A binder to this site on protein E6 of human papillomavirus 66 must cover a chemically mixed surface, where helices and loops place nonpolar side chains among acidic and basic ones. Burying the nonpolar groups is generally favorable, but stripping water from their charged neighbors carries a cost.

The target sequence is: MDSIFSNTQERPRSLHHLSEVLQIPLLDLRLSCVYCKKELTSLELYRFACIELKLVYRNNWPYAVCRVCLLFYSKVRKYRYYKYSVYGATLESITKKQLSDLSIRCYRCQCPLTPEEKQLHCEHKRRFHYIAYAWTGSCLQCWRHTSRQATESTV

The starting nanobody (VHH) sequence is: QWQLVESGGGLVQAGGSLRLSCTASGFTFSNYAMAWYRQTAGNEREWVAFITRRGRTNYAKSVKGRFTISRDNAKNTVYLQMNSLKPEDTAVYYCATLDFLSPGGGKEHWGQGTPVTVSS

Predicted starting complex, target first:
């Protein structure tokens, strides 16, 4: 009902910005998952901050996302909103930016891709995916995990 | 093999300063956030400071204004400059990072710790 931020104030998008505005230490923030409504533990907040996820606002109230819900809804997002895939050179042409300047997340776990992981897509001729109006790829761990599951049996 | 090695701890009088260092190896340091924690005997580890890969910082209330976290990506090192030390700051200090690529949602990596004692 009531918001901790007015419509005339810039809403914090990151845990760090929220921590600064509220003057509450980052790991002392009390945020709930937008999907399951459970309160995040300090470790879950640390994780959220480490992978630089953005806050989600509902009724002008900031929410985070727990890992279980993040992984589940990343699958749903891909299933519903996948459009197409391109190689890195084509992605640079489309966006008119170098891969190093693009913020790209893993479509499975939402972890940001390192510069090395982005380059490995080019080296191994792996495509980037356009999903829900964002360019995505595979982080190294999800890349290896998917390959192993595909060769072992049912997933 | 991810490794974190802390150094710079020791004995110091109240009001004094120490600079802790943590050197990382086995991963691309510049891609990961780093944190400092501390622990007194019989207690859980307490978060002290956090620095993002892009250099944004955040501090526990008890140390804000006295401690400064920084990083040098060229040296794979994170620092904790501790000023205006109090006896309450006496603890073993650990640096930490999260390997968010590990199965199960990530694995915490900790150093061995460096003891800091602040005498009255």
């Amino acid at each position: 009902m009531d918001s901790i931020f007015s419509n005339t104030q810039e809403r914090p998008r990151s845990l760090h910005h929220l921590s600064e505005v509220l003057q509450i230490p980052l790991l002392d923030l009390r945020l709930s998952c937008v999907y399951c409504k459970k309160e995040l533990t300090s470790l879950e907040l640390y994780r959220f901050a480490c992978i630089e996820l953005k806050l989600v606002y509902r009724n002008n109230w900031p929410y985070a996302v727990c890992r279980v819900c993040l992984l589940f809804y990343s699958k749903v997002r891909k299933y519903r909103y996948y459009k197409y895939s391109v190689y890195g050179a084509t992605l640079e042409s489309i966006t008119k930016k170098q891969l190093s300047d693009l913020s790209i997340r893993c479509y499975r776990c939402q972890c940001p891709l390192t510069p090395e992981e982005k380059q490995l897509h080019c080296e191994h001729k792996r495509r980037f995916h356009y999903i829900a109006y964002a360019w995505t790829g595979s982080c190294l761990q999800c890349w290896r995990h998917t390959s192993r599951q595909a060769t072992e049996s049912t997933v | 093999q991810w490794q974190l090695v802390e150094s710079g701890g020791g004995l110091v009088q109240a009001g004094g300063s120490l600079r802790l260092s943590c050197t990382a190896s086995g991963f691309t340091f510049s891609n990961y956030a780093m944190a400092w924690y501390r622990q007194t005997a019989g207690n859980e580890r307490e978060w002290v400071a956090f620095i993002t890969r892009r250099g944004r910082t955040n501090y526990a209330k008890s140390v804000k204004g006295r401690f400064t976290i920084s990083r040098d990506n060229a040296k794979n090192t994170v620092y904790l400059q501790m000023n205006s030390l109090k006896p309450e700051d006496t603890a073993v200090y650990y640096c930490a990072t999260l390997d968010f690529l590990s199965p199960g949602g990530g694995k915490e990596h900790w150093g061995q710790g460096t003891p800091v004692t602040v005498s009255s």

All structures and binding effects described here are predicted by computation, and none is measured. Each chain is numbered sequentially, without an antibody numbering scheme. Every mutant is compared with its parent, the best design up to that point.

The first mutant combines T52S in the binder's CDR2 with F100Y in CDR3. The starting design has no reliable placement on the target, so neither old residue has assignable contacts. The pair is predicted to stabilize the complex, and the mutant becomes the parent. Y100 rests against target I51 and C111, while S52 only grazes target H16 and E52. The aromatic contact may help seat the binder, but this comparison cannot separate the two substitutions.

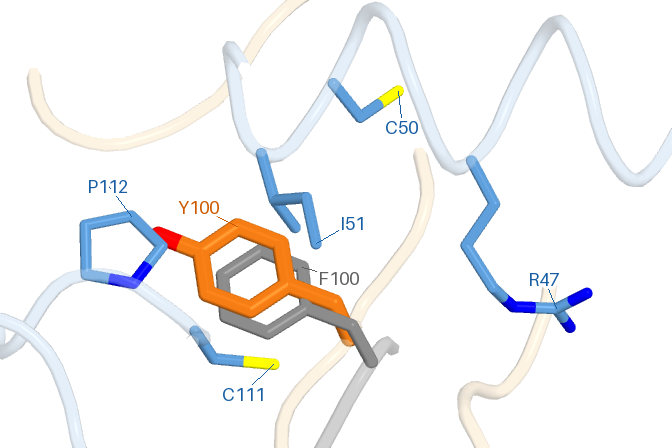
F100Y is shown with target R47, C50, I51, C111 and P112, with the old side chain gray, the new one orange and target residues blue. Here and below, any dashes link polar atoms that lie close in one sampled model; a bond that most other predictions lack is treated as absent in the text.

R56Q replaces a CDR2 arginine that lies against target H16. The substitution is predicted to be neutral, and the parent is retained. Glutamine keeps the same contact, which suggests that it does not depend on a positive charge.

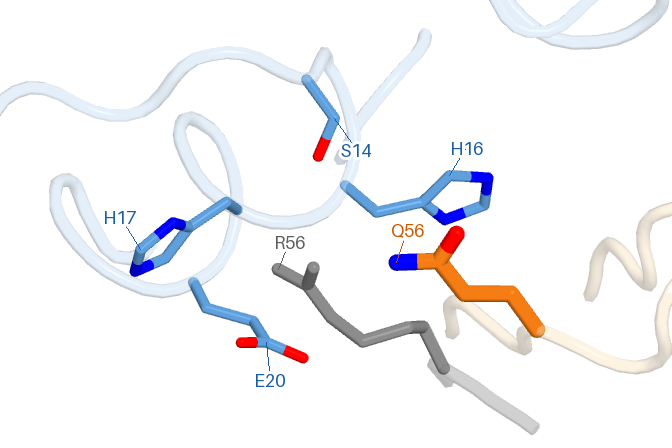
R56Q is shown with target S14, H16, H17 and E20.

S102Q, P103N and E108Y alter CDR3 together. In the parent, S102 brushes target Q141, P103 has no persistent partner, and E108 lies against target L43. Predicted affinity falls, and all three are discarded. The mutant cannot be placed reliably on the target, so no contacts explain the loss. Removing proline could loosen the loop, although either of the other substitutions could be responsible.

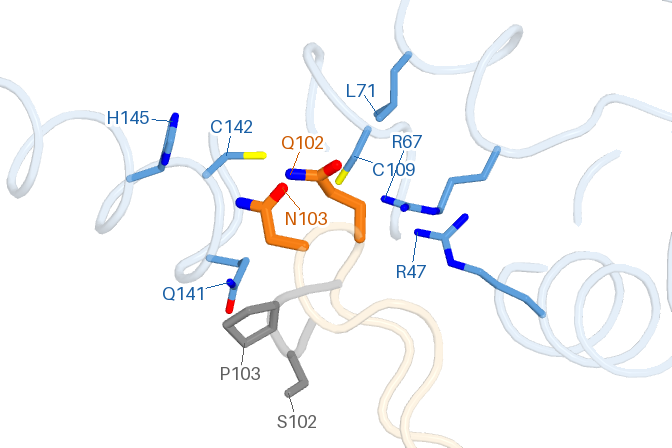
S102Q and P103N are shown with target R47, R67, L71, C109, Q141, C142 and H145, with the parent overlaid on the mutant's pose.

N58Y changes a CDR2 asparagine that hydrogen-bonds to target S19 and to the backbone of target L26, against which it also packs. It is predicted to destabilize the complex, so N58 stays. No dependable binding orientation emerges for the mutant. A compact amide can both donate and accept hydrogen bonds, and the much larger tyrosine probably cannot reproduce that geometry.

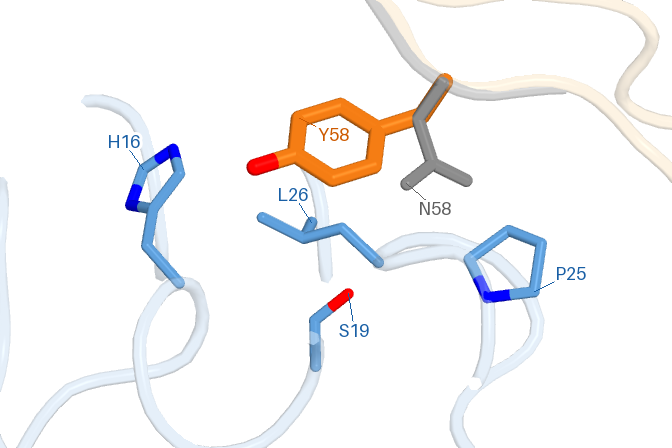
N58Y is shown with target H16, S19, P25 and L26, with the parent overlaid on the mutant's pose.

The next mutant carries R56I, Y100F and L101R. The parent's R56 contacts target H16, its Y100 contacts target I51 and C111, and its L101 contacts target C139. Predicted affinity rises sharply, and all three substitutions pass into the new parent. I56 and F100 keep their predecessors' partners, whereas R101 forms a salt bridge with target E117 and a hydrogen bond to the backbone of target P112. Arginine's long, cationic side chain suits both a carboxylate and a backbone carbonyl, making it a plausible source of the gain, though its contribution is not isolated.

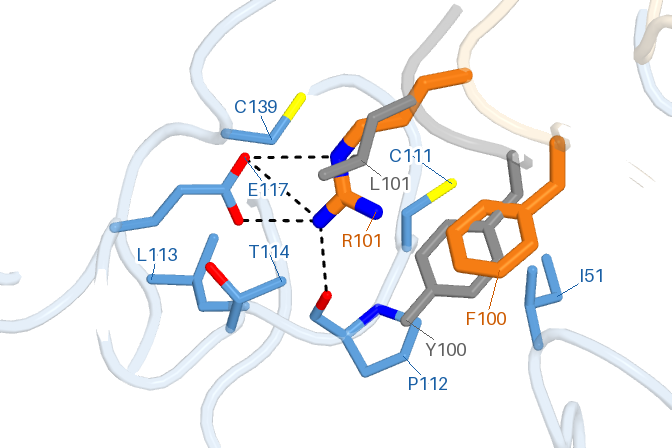
L101R and Y100F are shown with target I51, C111, P112, L113, T114, E117 and C139.

F100Y alone restores the hydroxyl to the binder ring that sits against target I51 and C111. It is predicted to be beneficial and is carried forward. Y100 keeps both contacts, reaches target P112, and hydrogen-bonds through its own backbone to target R47. The slightly longer side chain may fit this patch more fully. The result also implies that the preceding gain comes from R56I, L101R or both, in spite of Y100F.

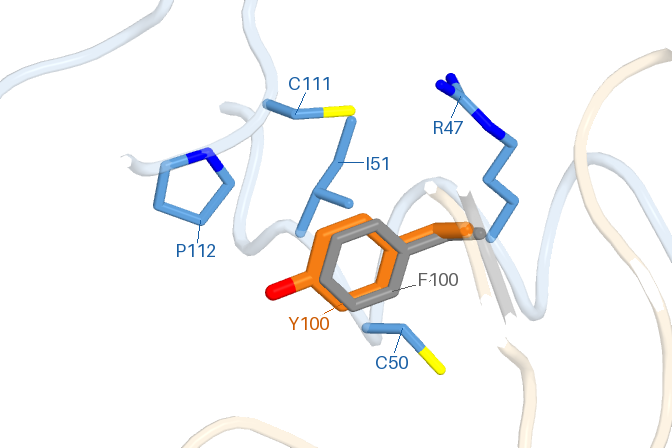
F100Y is shown with target R47, C50, I51, C111 and P112.

F50M and P103E replace a CDR2 ring that covers target Y46, A49 and C50 and a CDR3 proline that now skims target Q141. Predicted affinity is essentially unchanged, and neither is kept. M50 contacts target H16, L26 and Y46, and E103 touches and hydrogen-bonds to Q141. Target C50 loses contact with binder positions 33, 50 and 98 but gains binder Y100. The interface appears to exchange one set of contacts for another of similar value.

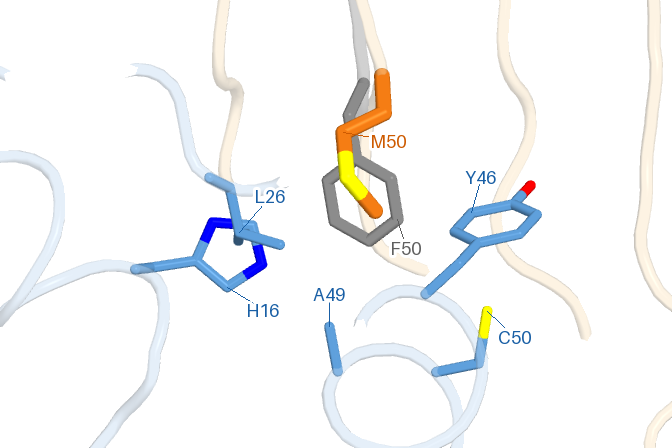
F50M is shown with target H16, L26, Y46, A49 and C50.

N31T alters a CDR1 residue that leans on target T114. The substitution is predicted to be neutral, leaving the parent in place. T31 retains the contact, so either small polar side chain seems adequate. Contacts added elsewhere, including a hydrogen bond from binder S52 to target E52, bring no evident advantage.

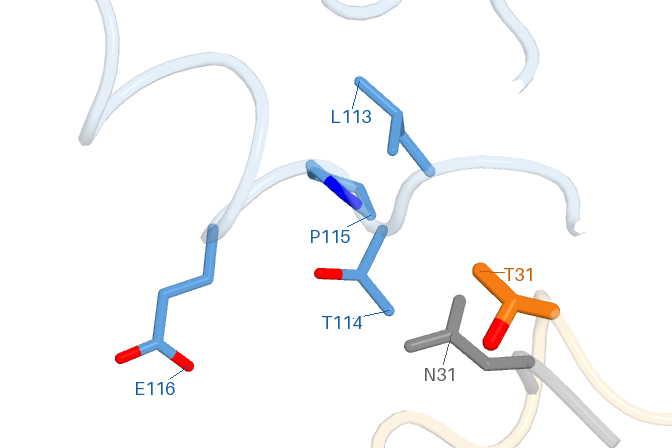
N31T is shown with target L113, T114, P115 and E116.

R53A, R101E and E108I change three charged binder residues. R53 forms a salt bridge with target E52 and touches target P112, R101 engages target E117 and the P112 backbone, and E108 contacts target L43. The combination is predicted to destabilize the complex severely and is dropped. A53 scarcely reaches E52. E101 loses both of the arginine's interactions, instead touching target Q141 and hydrogen-bonding through its backbone to target R67, while I108 stays on L43. Losing the salt bridges to the acidic target residues is the likely cause, although the cost cannot be divided among the substitutions.

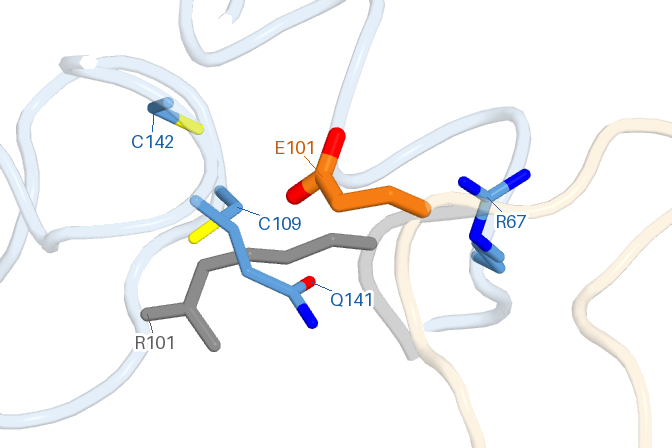
R101E is shown with target R67, C109, Q141 and C142, with the parent overlaid on the mutant's pose.

Another mutant pairs L98Y with R101E. Binder L98 nestles against target Y46, R47 and C50, and R101 has its bonds to target E117 and P112. Predicted affinity falls steeply, and the parent stands. Y98 contacts target L43 and Y46, while E101 lies against target C139 and Q141 with its negative charge near E117. Replacing attraction with repulsion probably contributes, and the bulkier Y98 may also disturb the fit. Both mutants containing R101E fare very poorly, but neither tests it alone.

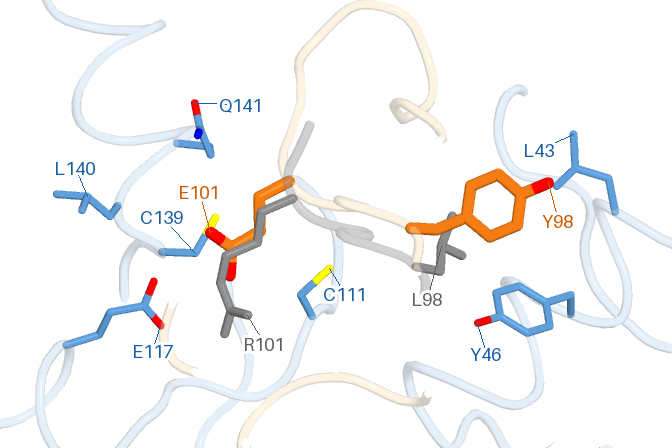
R101E and L98Y are shown with target L43, Y46, C111, E117, C139, L140 and Q141.

I56R, Y100F and E108I are introduced together. In the parent, I56 touches target H16 and E108 touches target L43, while Y100 engages target R47, I51, C111 and P112. The set is predicted to be neutral and is not adopted. R56 remains on H16, F100 keeps only I51 and C111, and I108 contacts target Y46 as well as L43. Binder T28 and N31 gain hydrogen bonds to target E116. Since phenylalanine alone is less favorable than tyrosine at position 100, something probably compensates, perhaps the broader nonpolar contact of I108.

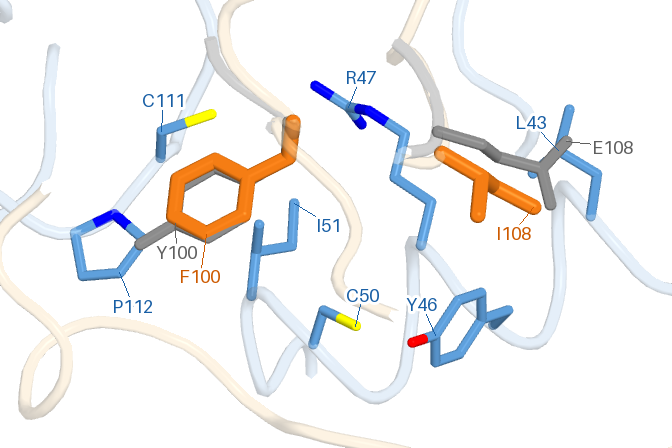
Y100F and E108I are shown with target L43, Y46, R47, C50, I51, C111 and P112.

R54Y replaces a CDR2 arginine that, like its neighbor R53, forms a salt bridge with target E52. It is predicted to be slightly deleterious, so arginine is kept. Y54 lies against E52 without pairing its charge. The penalty may be small because R53 remains available to that carboxylate, or because new contacts, such as a backbone hydrogen bond from binder G104 to target R67, offset part of the loss.

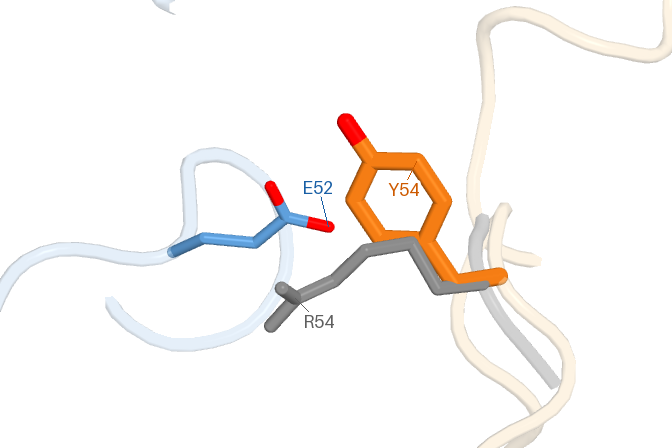
R54Y is shown with target E52.

R53A and I56R together move a positive charge along CDR2. The parent's R53 pairs with target E52 and rests on target P112, and its I56 contacts target H16. Predicted affinity falls, and the mutant is set aside. A53 makes only marginal contact with E52, and binder G105 loses its backbone hydrogen bond to target R47. New hydrogen bonds from R56 to target H16 and H17, and from binder S52 to E52, do not make up the difference. Because I56R also occurs in a neutral mutant, R53A is the more likely cause, though this remains an inference.

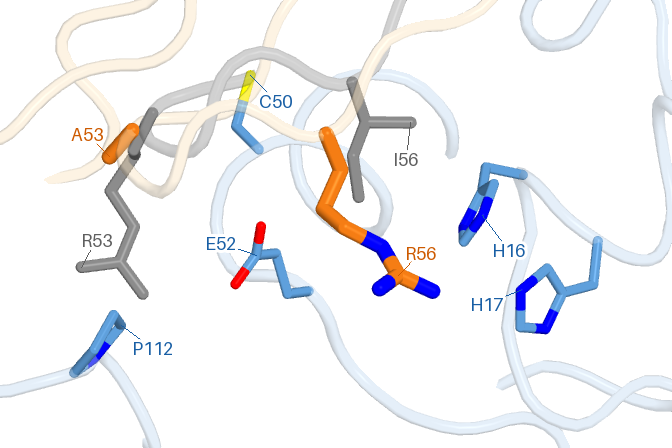
I56R and R53A are shown with target H16, H17, C50, E52 and P112.

S52T and Y100F return two binder positions to their starting residues. S52 lightly touches target E52, while Y100 covers target I51, C111 and P112 and bonds through its backbone to target R47. The pair is predicted to be strongly deleterious and is not retained. T52 presses against target H16, F100 keeps all its partners except P112, and binder E108 leaves target L43. The loss appears larger than the difference between tyrosine and phenylalanine alone, suggesting that threonine's extra methyl group is poorly accommodated. The contacts do not clearly show why.

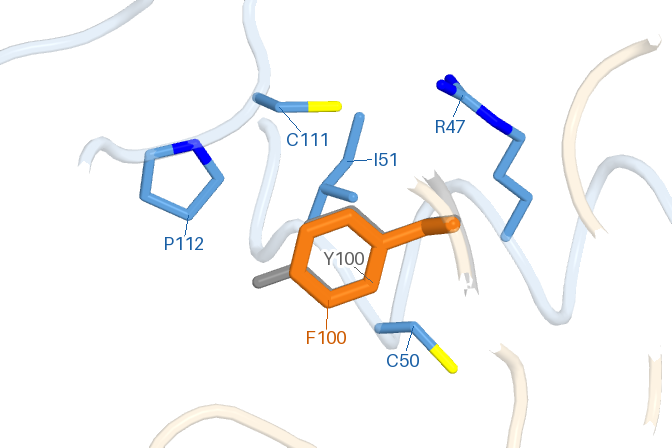
Y100F is shown with target R47, C50, I51, C111 and P112.

The best design overall is the sixth mutant, which differs from the start by T52S, R56I, F100Y and L101R. Its predicted binding is far more favorable than that of the starting nanobody, and its interface is modelled with moderate confidence.

Its sequence is: QWQLVESGGGLVQAGGSLRLSCTASGFTFSNYAMAWYRQTAGNEREWVAFISRRGITNYAKSVKGRFTISRDNAKNTVYLQMNSLKPEDTAVYYCATLDYRSPGGGKEHWGQGTPVTVSS

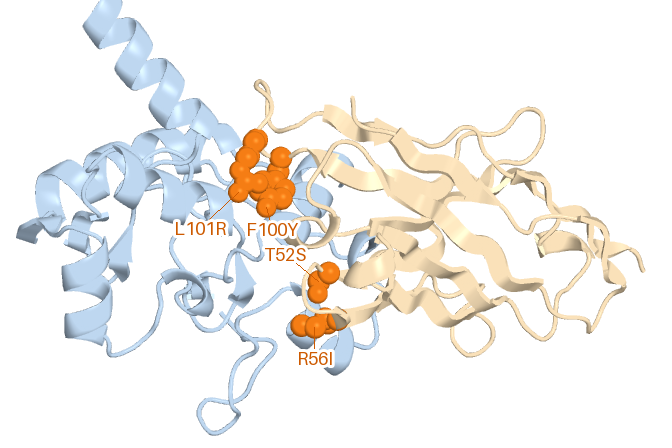
The whole final complex is shown with the target pale blue, the binder pale orange, and the side chains introduced by T52S, R56I, F100Y and L101R as orange spheres.

Against this target, the predictions favor a binder that combines nonpolar packing with positive charges directed at target E52 and E117. Binder F50 and L98 cover the surface around target Y46 and C50, while position 100 covers target I51 and C111, with tyrosine preferred to phenylalanine and able to reach target P112. Arginine is favored at binder positions 101 and 53, on the evidence of combined substitutions, and mildly at 54. Small polar side chains are favored at binder position 58, where asparagine bonds to target S19 and the L26 backbone, and at 52, where serine appears preferable to threonine.

Binder positions 31 and 56 tolerate some variation, and methionine at 50 and isoleucine at 108 each occur in a neutral combination. The predictions argue against a bulky ring at 58 and, less directly, against an acidic residue at 101 or truncation of R53. They also disfavor the combined change of S102Q, P103N and E108Y. Extra hydrogen bonds do not reliably raise predicted affinity here, so they are a poor reason to give up an existing salt bridge.